# Designing a minibinder against the acyl-CoA thioester hydrolase YbgC

The target, YbgC: MFSWPIRVYYEDTDAGGVVYHGQYLAFLERARTEMLRERGFHQQRLLEEQLGFVVRKLTIDYHHPARLDDLLEVRSEITDIRRASLTFTQTLMHKNGTLLCRAEVLVACVNISLMKPVALPESIVAEFKQ

The starting binder, 64 residues long: GQDPAFAIRAEVEIEVFKEKDEDGNEVLVARFIHTYFFPDGSTEERTTVYVDRNKKRFYLFLQL

This is the structural model for those sequences.
């Protein structure tokens, strides 16, 4: 289980101090990026090899709102590995233990010039397979 | 339409494909299909389409 801290800033919130529904997706995306970075997989290096990732499908359940100045934690796990895709299961937790949202994210590995699916690098598969 | 801020669940599907513009140039298209689910059991679908004529906004489609 990978964990990444998030602080809620003014830029994340509406006039009432509640985080925009779309901003949760940005928090989750940062955590996925940092999860791969921790294991040595850097987006810029992948791009130099003509590889990129695209989100194909995302589902998110909203339980409780986050508010200005909250300290949050994104917990991330890769729960399925296919030839050309990864599925992440992510929860956003308030520091006080409240579950704020839960998401499933399907990410495809693509050749960036063609925008067609390609096999995940074997190094990524070996690192995250069980 | 209901305000997405009151949705209890959302689903997003992203389709990325190539097509030709009016001048015959190849362009990259990303279509985002959002479905919002509300407490009363109702749903609302919203579609947003992005066209990258010069491939300068390619990063909009590249995300982990």
């Amino acid at each position: 289980m990978f964990s990444w801290p998030i602080r809620v800033y003014y830029e994340d919130t509406d006039a009432g101090g509640v985080v925009y529904h779309g901003q949760y997706l940005a928090f989750l995306e940062r955590a996925r990026t940092e999860m791969l970075r921790e294991r040595g997989f850097h987006q810029q290096r992948l791009l130099e090899e003509q590889l990129g990732f695209v989100v194909r499908k995302l589902t998110i359940d909203y339980h409780h709102p986050a508010r200005l100045d909250d300290l949050l934690e994104v917990r991330s796990e890769i729960t399925d590995i296919r030839r050309a895709s990864l599925t992440f299961t992510q929860t956003l937790m308030h520091k006080n233990g409240t579950l704020l949202c839960r998401a499933e994210v399907l990410v495809a590995c693509v050749n960036i010039s063609l925008m067609k699916p390609v096999a995940l690098p074997e190094s990524i598969v070996a690192e995250f397979k069980q | 339409g209901q305000d997405p801020a009151f949705a209890i669940r959302a689903e997003v599907e992203i389709e990325v494909f190539k097509e030709k513009d009016e001048d015959g140039n190849e362009v990259l298209v990303a279509r985002f299909i959002h479905t919002y689910f509300f407490p009363d059991g109702s749903t609302e679908e919203r579609t947003t389409v992005y066209v990258d004529r010069n491939k300068k906004r390619f990063y909009l489609f590249l995300q982990l």

The binder begins with its first strand paired along the target's R56 to Y62. Its N-terminal loop lies by the target's H21, while its helix and tail reach the target's F53 and I112. Every structure and binding outcome here is predicted, and none has been measured. All mutations are in the binder, and each candidate is built from the running best and compared with it.

## 1. F58R and Q63L

Helix residue F58 rests on the target's I112, and Q63 in the tail pairs with the target's F53 backbone and touches V55. What happens with F58R and Q63L?

The candidate ranks about the same, so the starting design stays. R58 only grazes I112, while L63 extends the backbone pairing to the target's V54 and V55. A loss and a gain may be cancelling.

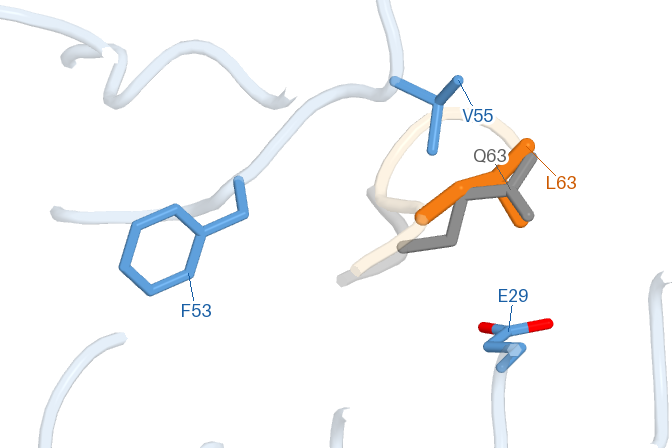
Q63L beside the target's E29, F53 and V55, with the old side chain gray, the new one orange and target residues blue. Dashes in these pictures mark polar contacts in a single prediction; the text follows the consensus of the predictions, so the two can differ.

## 2. A7G

The backbone of loop residue A7 hydrogen-bonds to the target's H21. Does it matter if A7G removes the methyl group?

Predicted affinity is lower. G7 bonds to the target's Y62 backbone instead, and the binder's F6 meets the target's Y62, H63 and H64. Glycine's flexibility may make the loop costlier to hold in place.

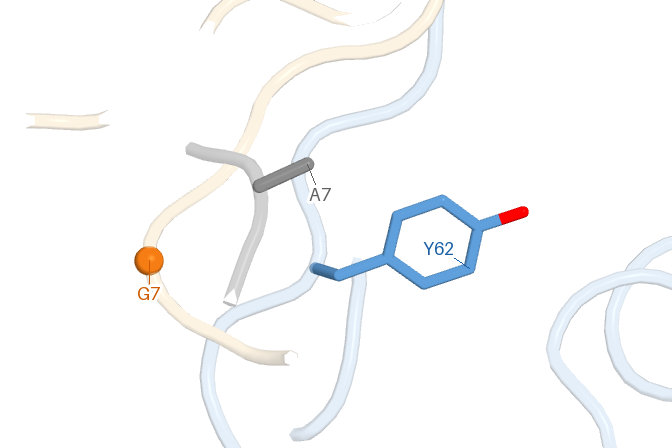
A7G near the target's Y62, with the old binder laid onto the new pose.

## 3. R9V and L64A

In the first strand, R9 forms a salt bridge with the target's D61. The terminal L64 bonds through its backbone to the target's R32 and nestles among R32, T33, L36, F53 and F88. How do R9V and L64A fare?

They rank far worse, and the binder can no longer be placed reliably. Losing the charge pair, the hydrophobic anchor or both could be responsible.

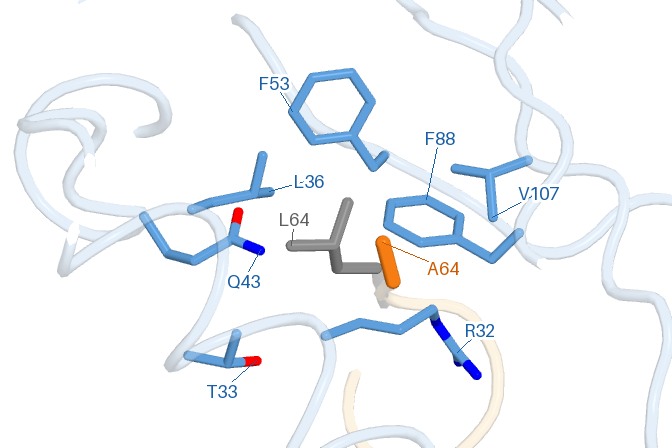
L64A with the target's R32, T33, L36, F53 and F88.

## 4. I8L

Strand residue I8 pairs with the backbone of the target's Y62. Is its isomer, in I8L, an equivalent?

The candidate underperforms in silico. L8 keeps the pairing, though the distant L64 loses the target's F88. The local contacts do not explain this; leucine's weaker preference for strands might.

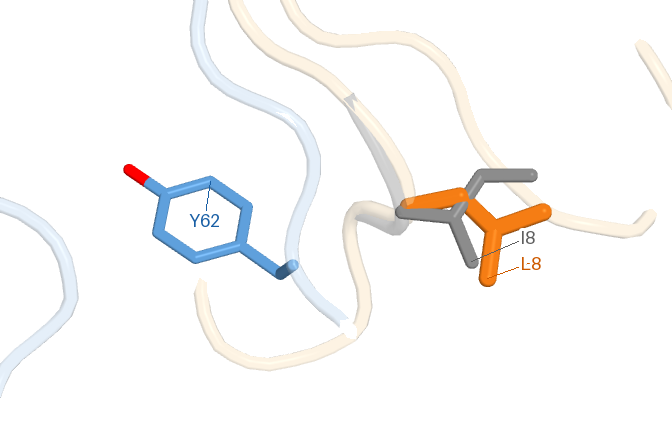
I8L next to the target's Y62.

## 5. E11R

Strand residue E11 lies against the target's T59, near the acidic D61. What does reversing its charge with E11R do?

Predicted affinity falls. R11 makes a salt bridge with D61, but the strand slides by two residues: the binder's A10 now pairs with the target's Y62, and V12 with I60. A7's bond to the target's H21 disappears. The new charge pair appears to draw the strand into a less favorable register.

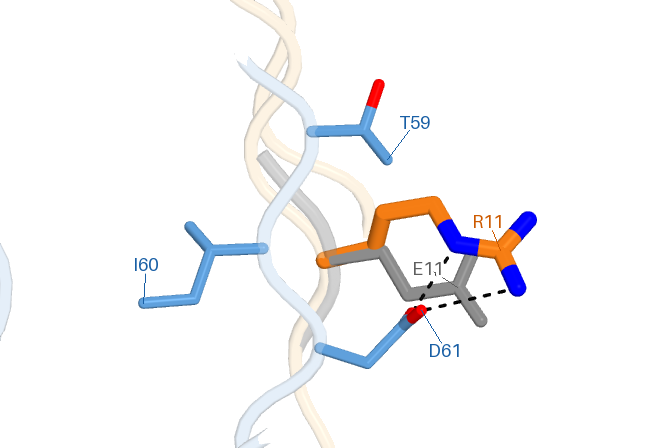
E11R by the target's T59, I60 and D61, with the old binder laid onto the new pose.

## 6. E11R and L64F

E11 touches the target's T59, and L64 occupies the pocket around the target's F53 and F88. What if E11R comes with the larger, aromatic L64F?

This pair also ranks worse. F64 stays in the pocket and reaches the target's Q43 and V107, but R11 again bridges to D61 and the strand slips as before. Whatever phenylalanine contributes, it does not rescue the candidate.

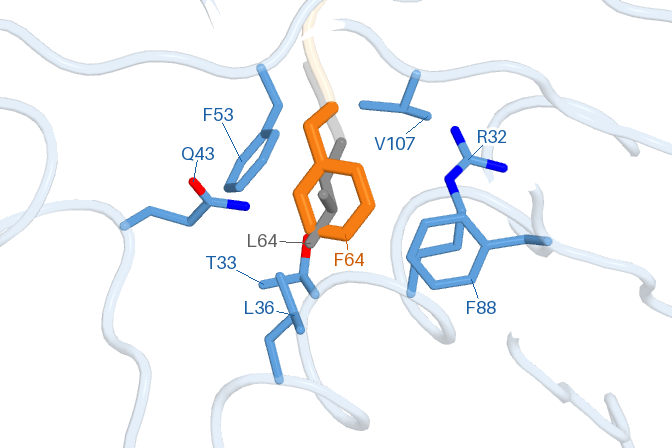
L64F among the target's R32, L36, Q43, F53, F88 and V107.

## 7. I8V

I8 meets the target's Y62 through its backbone. How does the shorter side chain of I8V compare?

Predicted affinity is essentially unchanged, and the starting design remains the running best. V8 preserves the pairing. Valine and isoleucine both branch at the beta carbon, unlike leucine, so this strand-friendly shape may matter more here than size.

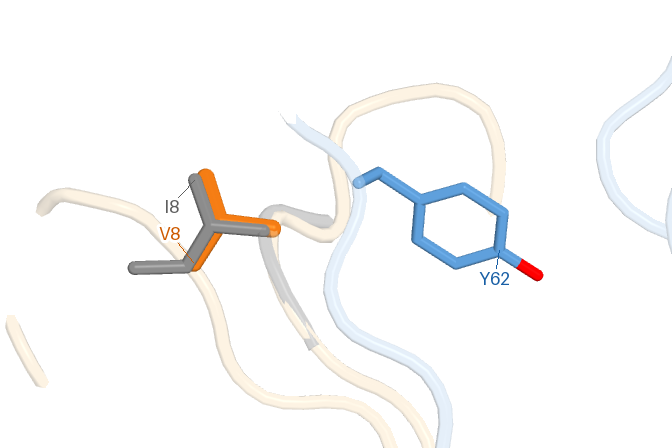
I8V next to the target's Y62.

## 8. K18G

At the far end of the strand, K18 hydrogen-bonds to the target's S113 backbone and leans on L114. What follows when K18G removes that side chain?

The design underperforms in silico. G18 makes no lasting contact, and the binder's F58, Q63 and L64 lose contacts too. The lysine plausibly tethers this end, and glycine may also loosen the strand.

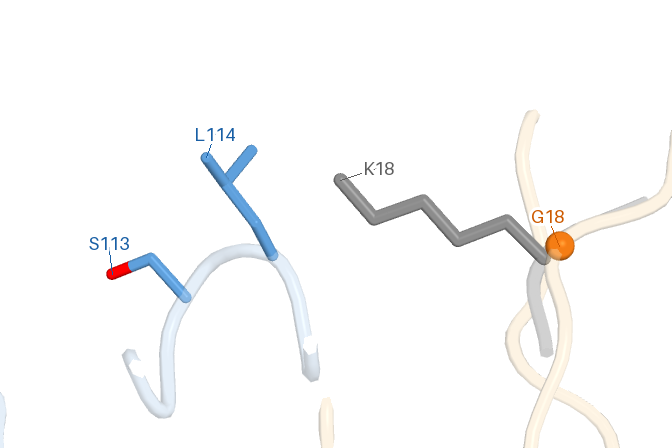
K18G beside the target's S113 and L114.

## 9. A10L

A10, in the paired strand, holds the target's I60 by its backbone alone. How does the interface respond to the bulkier A10L?

The candidate outperforms the starting design in silico and becomes the running best. L10 keeps the pairing and adds side-chain contact with I60, probably burying hydrophobic surface that alanine cannot reach. The binder's Y59 also settles against the target's I112 and M115, although V16 and K18 lose contacts.

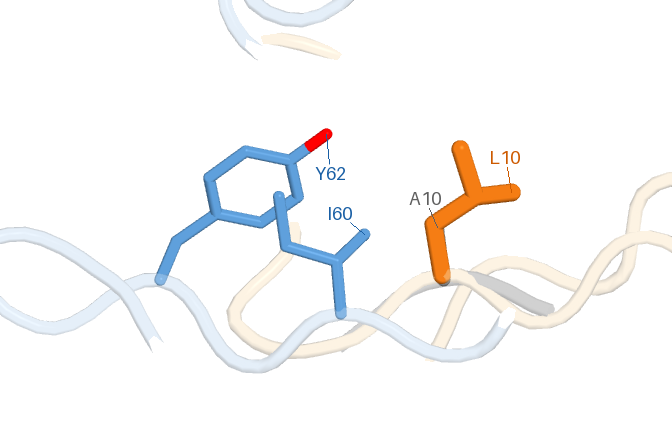
A10L with the target's I60 and Y62.

## 10. L10I and L62V

L10 now sits against the target's I60, while helix residue L62 touches the target's V54 and pairs with the V55 backbone. What do the beta-branched L10I and L62V bring?

Predicted affinity is much lower. I10 keeps its backbone bond, but its side chain trades I60 for the target's H21 and Y62. V62 loses the V55 pairing, and the binder's V12 leaves the target's L58. Altered strand packing or valine's poor fit to helices could each contribute.

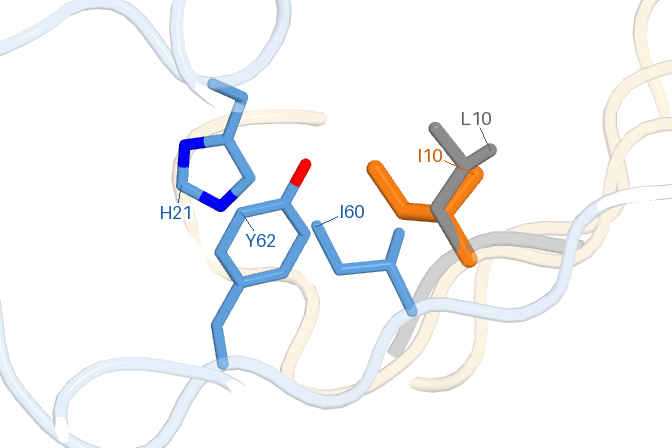
L10I among the target's H21, I60 and Y62.

## 11. A5Q and K56P

Loop residue A5 only brushes the target's H21, and helix residue K56 has no consistent partner on the target. Where do A5Q and K56P leave the design?

It ranks better, and both join A10L in the running best. Q5 hydrogen-bonds to the target's D14 and the backbone of V19 and H21, and lies against Y20. The binder's P4 and Y36 gain contact with H21, though A7 loses its bond there. Glutamine's amide, both donor and acceptor, suits this polar loop. P56 stays off the target but may steady the helix's beginning, so neither mutation can take sole credit.

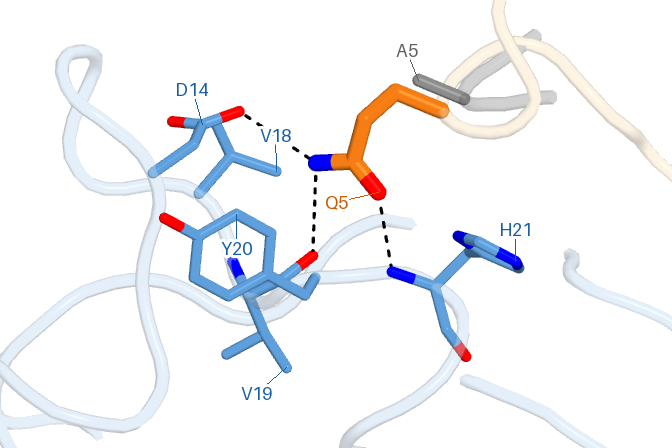
A5Q with the target's D14, V18, V19, Y20 and H21.

## 12. I14T and Q63R

Strand residue I14 covers the target's V55 and R56 and pairs with the R56 backbone, while Q63 bonds to the target's F53 backbone. What comes of I14T with Q63R?

Together they underperform in silico. T14 swaps hydrophobic contact with V55 for a hydrogen bond to its backbone, and R63 leaves F53 for a salt bridge with the target's E29. The new polar contacts apparently do not repay those lost.

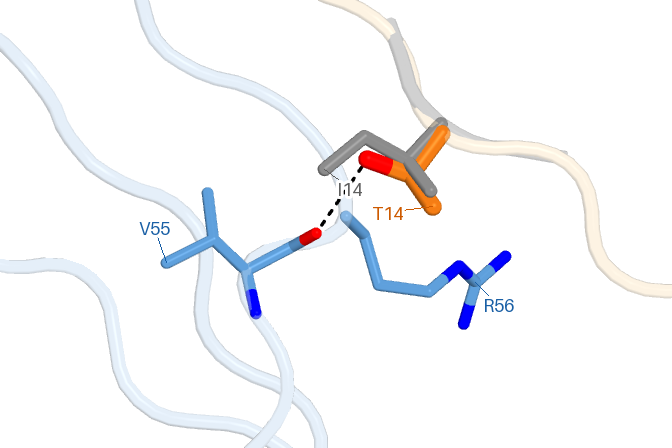
I14T beside the target's V55 and R56.

## 13. K18I

In the running best, K18 hydrogen-bonds to the target's L114 backbone. Can the hydrophobic K18I serve in its place?

Predicted affinity drops. I18 touches L114 without the hydrogen bond, and the binder's L10, F58 and Y59 lose contacts. Neither isoleucine nor glycine has a side-chain donor, which suggests that this stretch of target backbone prefers one.

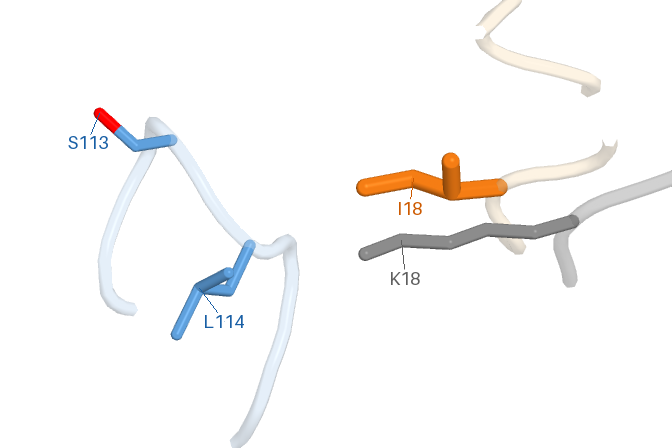
K18I beside the target's S113 and L114.

## 14. I14T and K18I

I14 lies over the target's V55 and R56, and K18 bonds to the target's L114 backbone. How do I14T and K18I behave together?

The combination ranks worse. T14 bonds to the backbone of V55 and R56 but no longer covers either, and I18 merely rests on L114. The binder's K55 and Y59 also lose their bonds to the target's S113 and F53. K18I alone was unfavorable, so threonine's share is unclear.

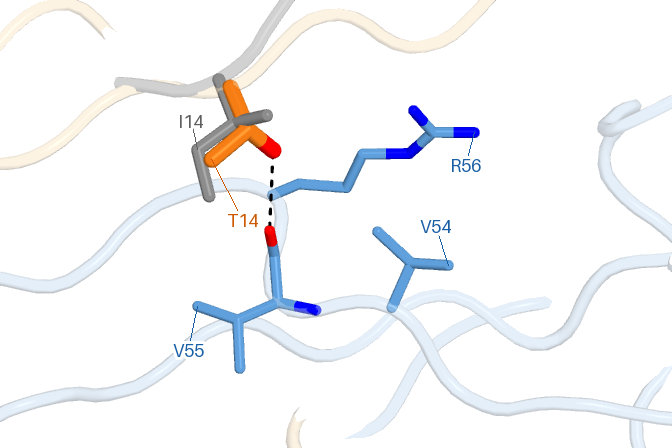
I14T near the target's V54, V55 and R56.

## 15. Y36Q and L64Y

Y36, in the second strand, leans on the target's H21. L64 now touches the target's V55, with its backbone bonded to R32. What is the effect of Y36Q and L64Y?

The candidate underperforms by a wide margin in silico. The binder repositions: Q36 hardly reaches H21, Y64 moves to the target's H21 and G22, and Q5 loses its bonds to the target's D14 and V19. Either mutation could have unsettled the arrangement around H21.

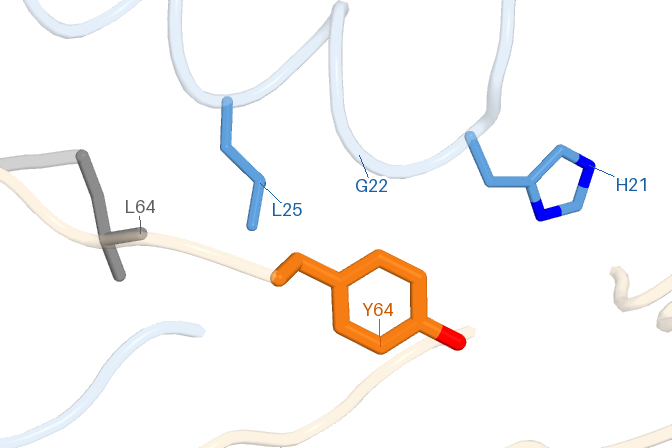
L64Y by the target's H21, G22 and L25, with the old binder laid onto the new pose.

## 16. R9K and V16A

R9 forms its salt bridge with the target's D61, while strand residue V16 has no regular target contact. Do the modest changes R9K and V16A register?

They do, with lower predicted affinity. K9 touches the target's T59 and D61 without the salt bridge, and A16 just skims the target's M115. Arginine's broad charged group may suit D61 better, though alanine could also weaken the strand.

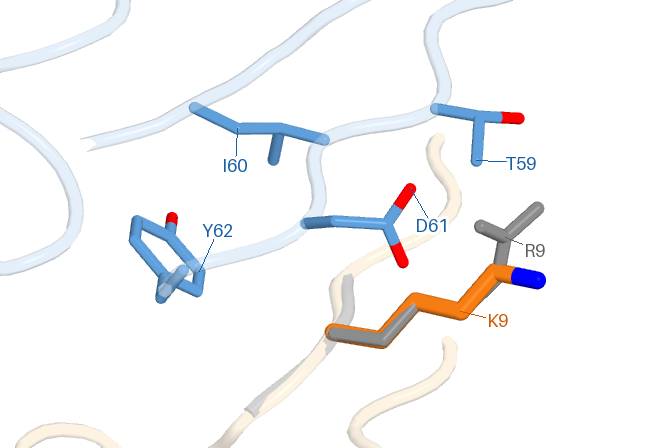
R9K along the target's T59, I60, D61 and Y62.

## 17. A7I and Y59R

A7 now lightly touches the target's Y62. Helix residue Y59 fits among the target's L47, G52, V54 and I112 and bonds to the F53 backbone. How do A7I and Y59R compare?

They rank far worse. I7 contacts the target's H21 and Y62, but Q5 loses its bonds to the target's V19 and H21, and R59 finds no stable partner. A charge probably suits that hydrophobic patch poorly, and isoleucine may also crowd the loop.

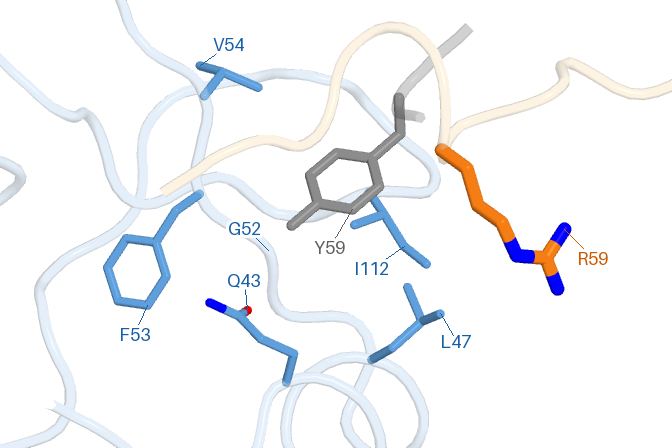
Y59R with the target's L47, G52, F53, V54 and I112.

## 18. I14T

I14 shields the target's V55 and R56 while pairing with the R56 backbone. What does I14T do by itself?

It underperforms in silico. T14 keeps the pairing and hydrogen-bonds to the backbone of both residues, but loses the side-chain packing. Every candidate with this threonine gives up packing against V55, suggesting that nonpolar cover is worth more here than added hydrogen bonds.

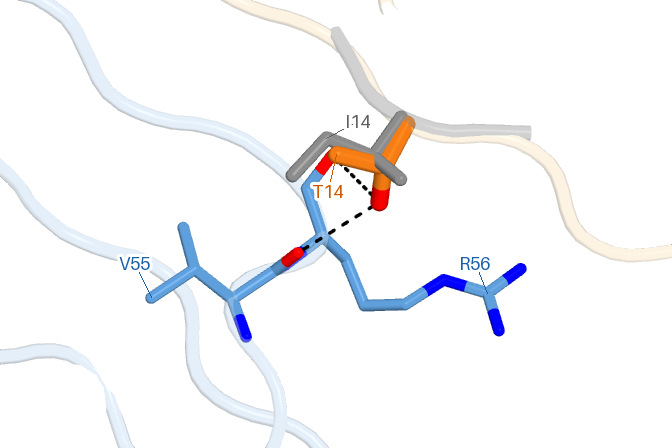
I14T beside the target's V55 and R56.

## What the predictions favor

The best design overall is candidate 11, carrying A5Q, A10L and K56P. It ranks far better than the start, and its interface is predicted with confidence.

Its sequence: GQDPQFAIRLEVEIEVFKEKDEDGNEVLVARFIHTYFFPDGSTEERTTVYVDRNKPRFYLFLQL

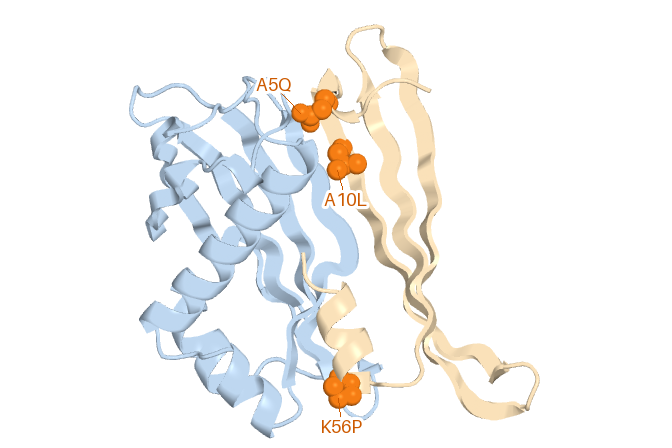
The final complex, with the target pale blue, the binder pale orange and side chains that differ from the start as orange spheres.

The predictions favor a binder strand whose positions 8, 10, 12 and 14 pair with the target's Y62, I60, L58 and R56. The preferred side chains are isoleucine or valine at 8, leucine at 10 against the target's I60, and isoleucine at 14 over the target's V55. Valine at 12 covers the target's L58, and arginine at 9 supplies the salt bridge to the target's D61.

Around that strand, the best model places glutamine at 5 in the target's D14 to H21 loop, tyrosine at 36 against H21, and lysine at 18 by the L114 backbone. Tyrosine at 59 fills the target's hydrophobic patch around V54, and leucines at 62 and 64 secure the tail. Support for positions 5, 9, 36, 59, 62 and 64 comes from paired mutations and is less certain.

The predictions argue against glycine at 7 or 18, leucine at 8, threonine at 14, isoleucine at 18, and arginine at 11, which shifts the strand's register. On this target, a new contact seems to help only when the strand stays in register and its hydrophobic neighbors stay covered.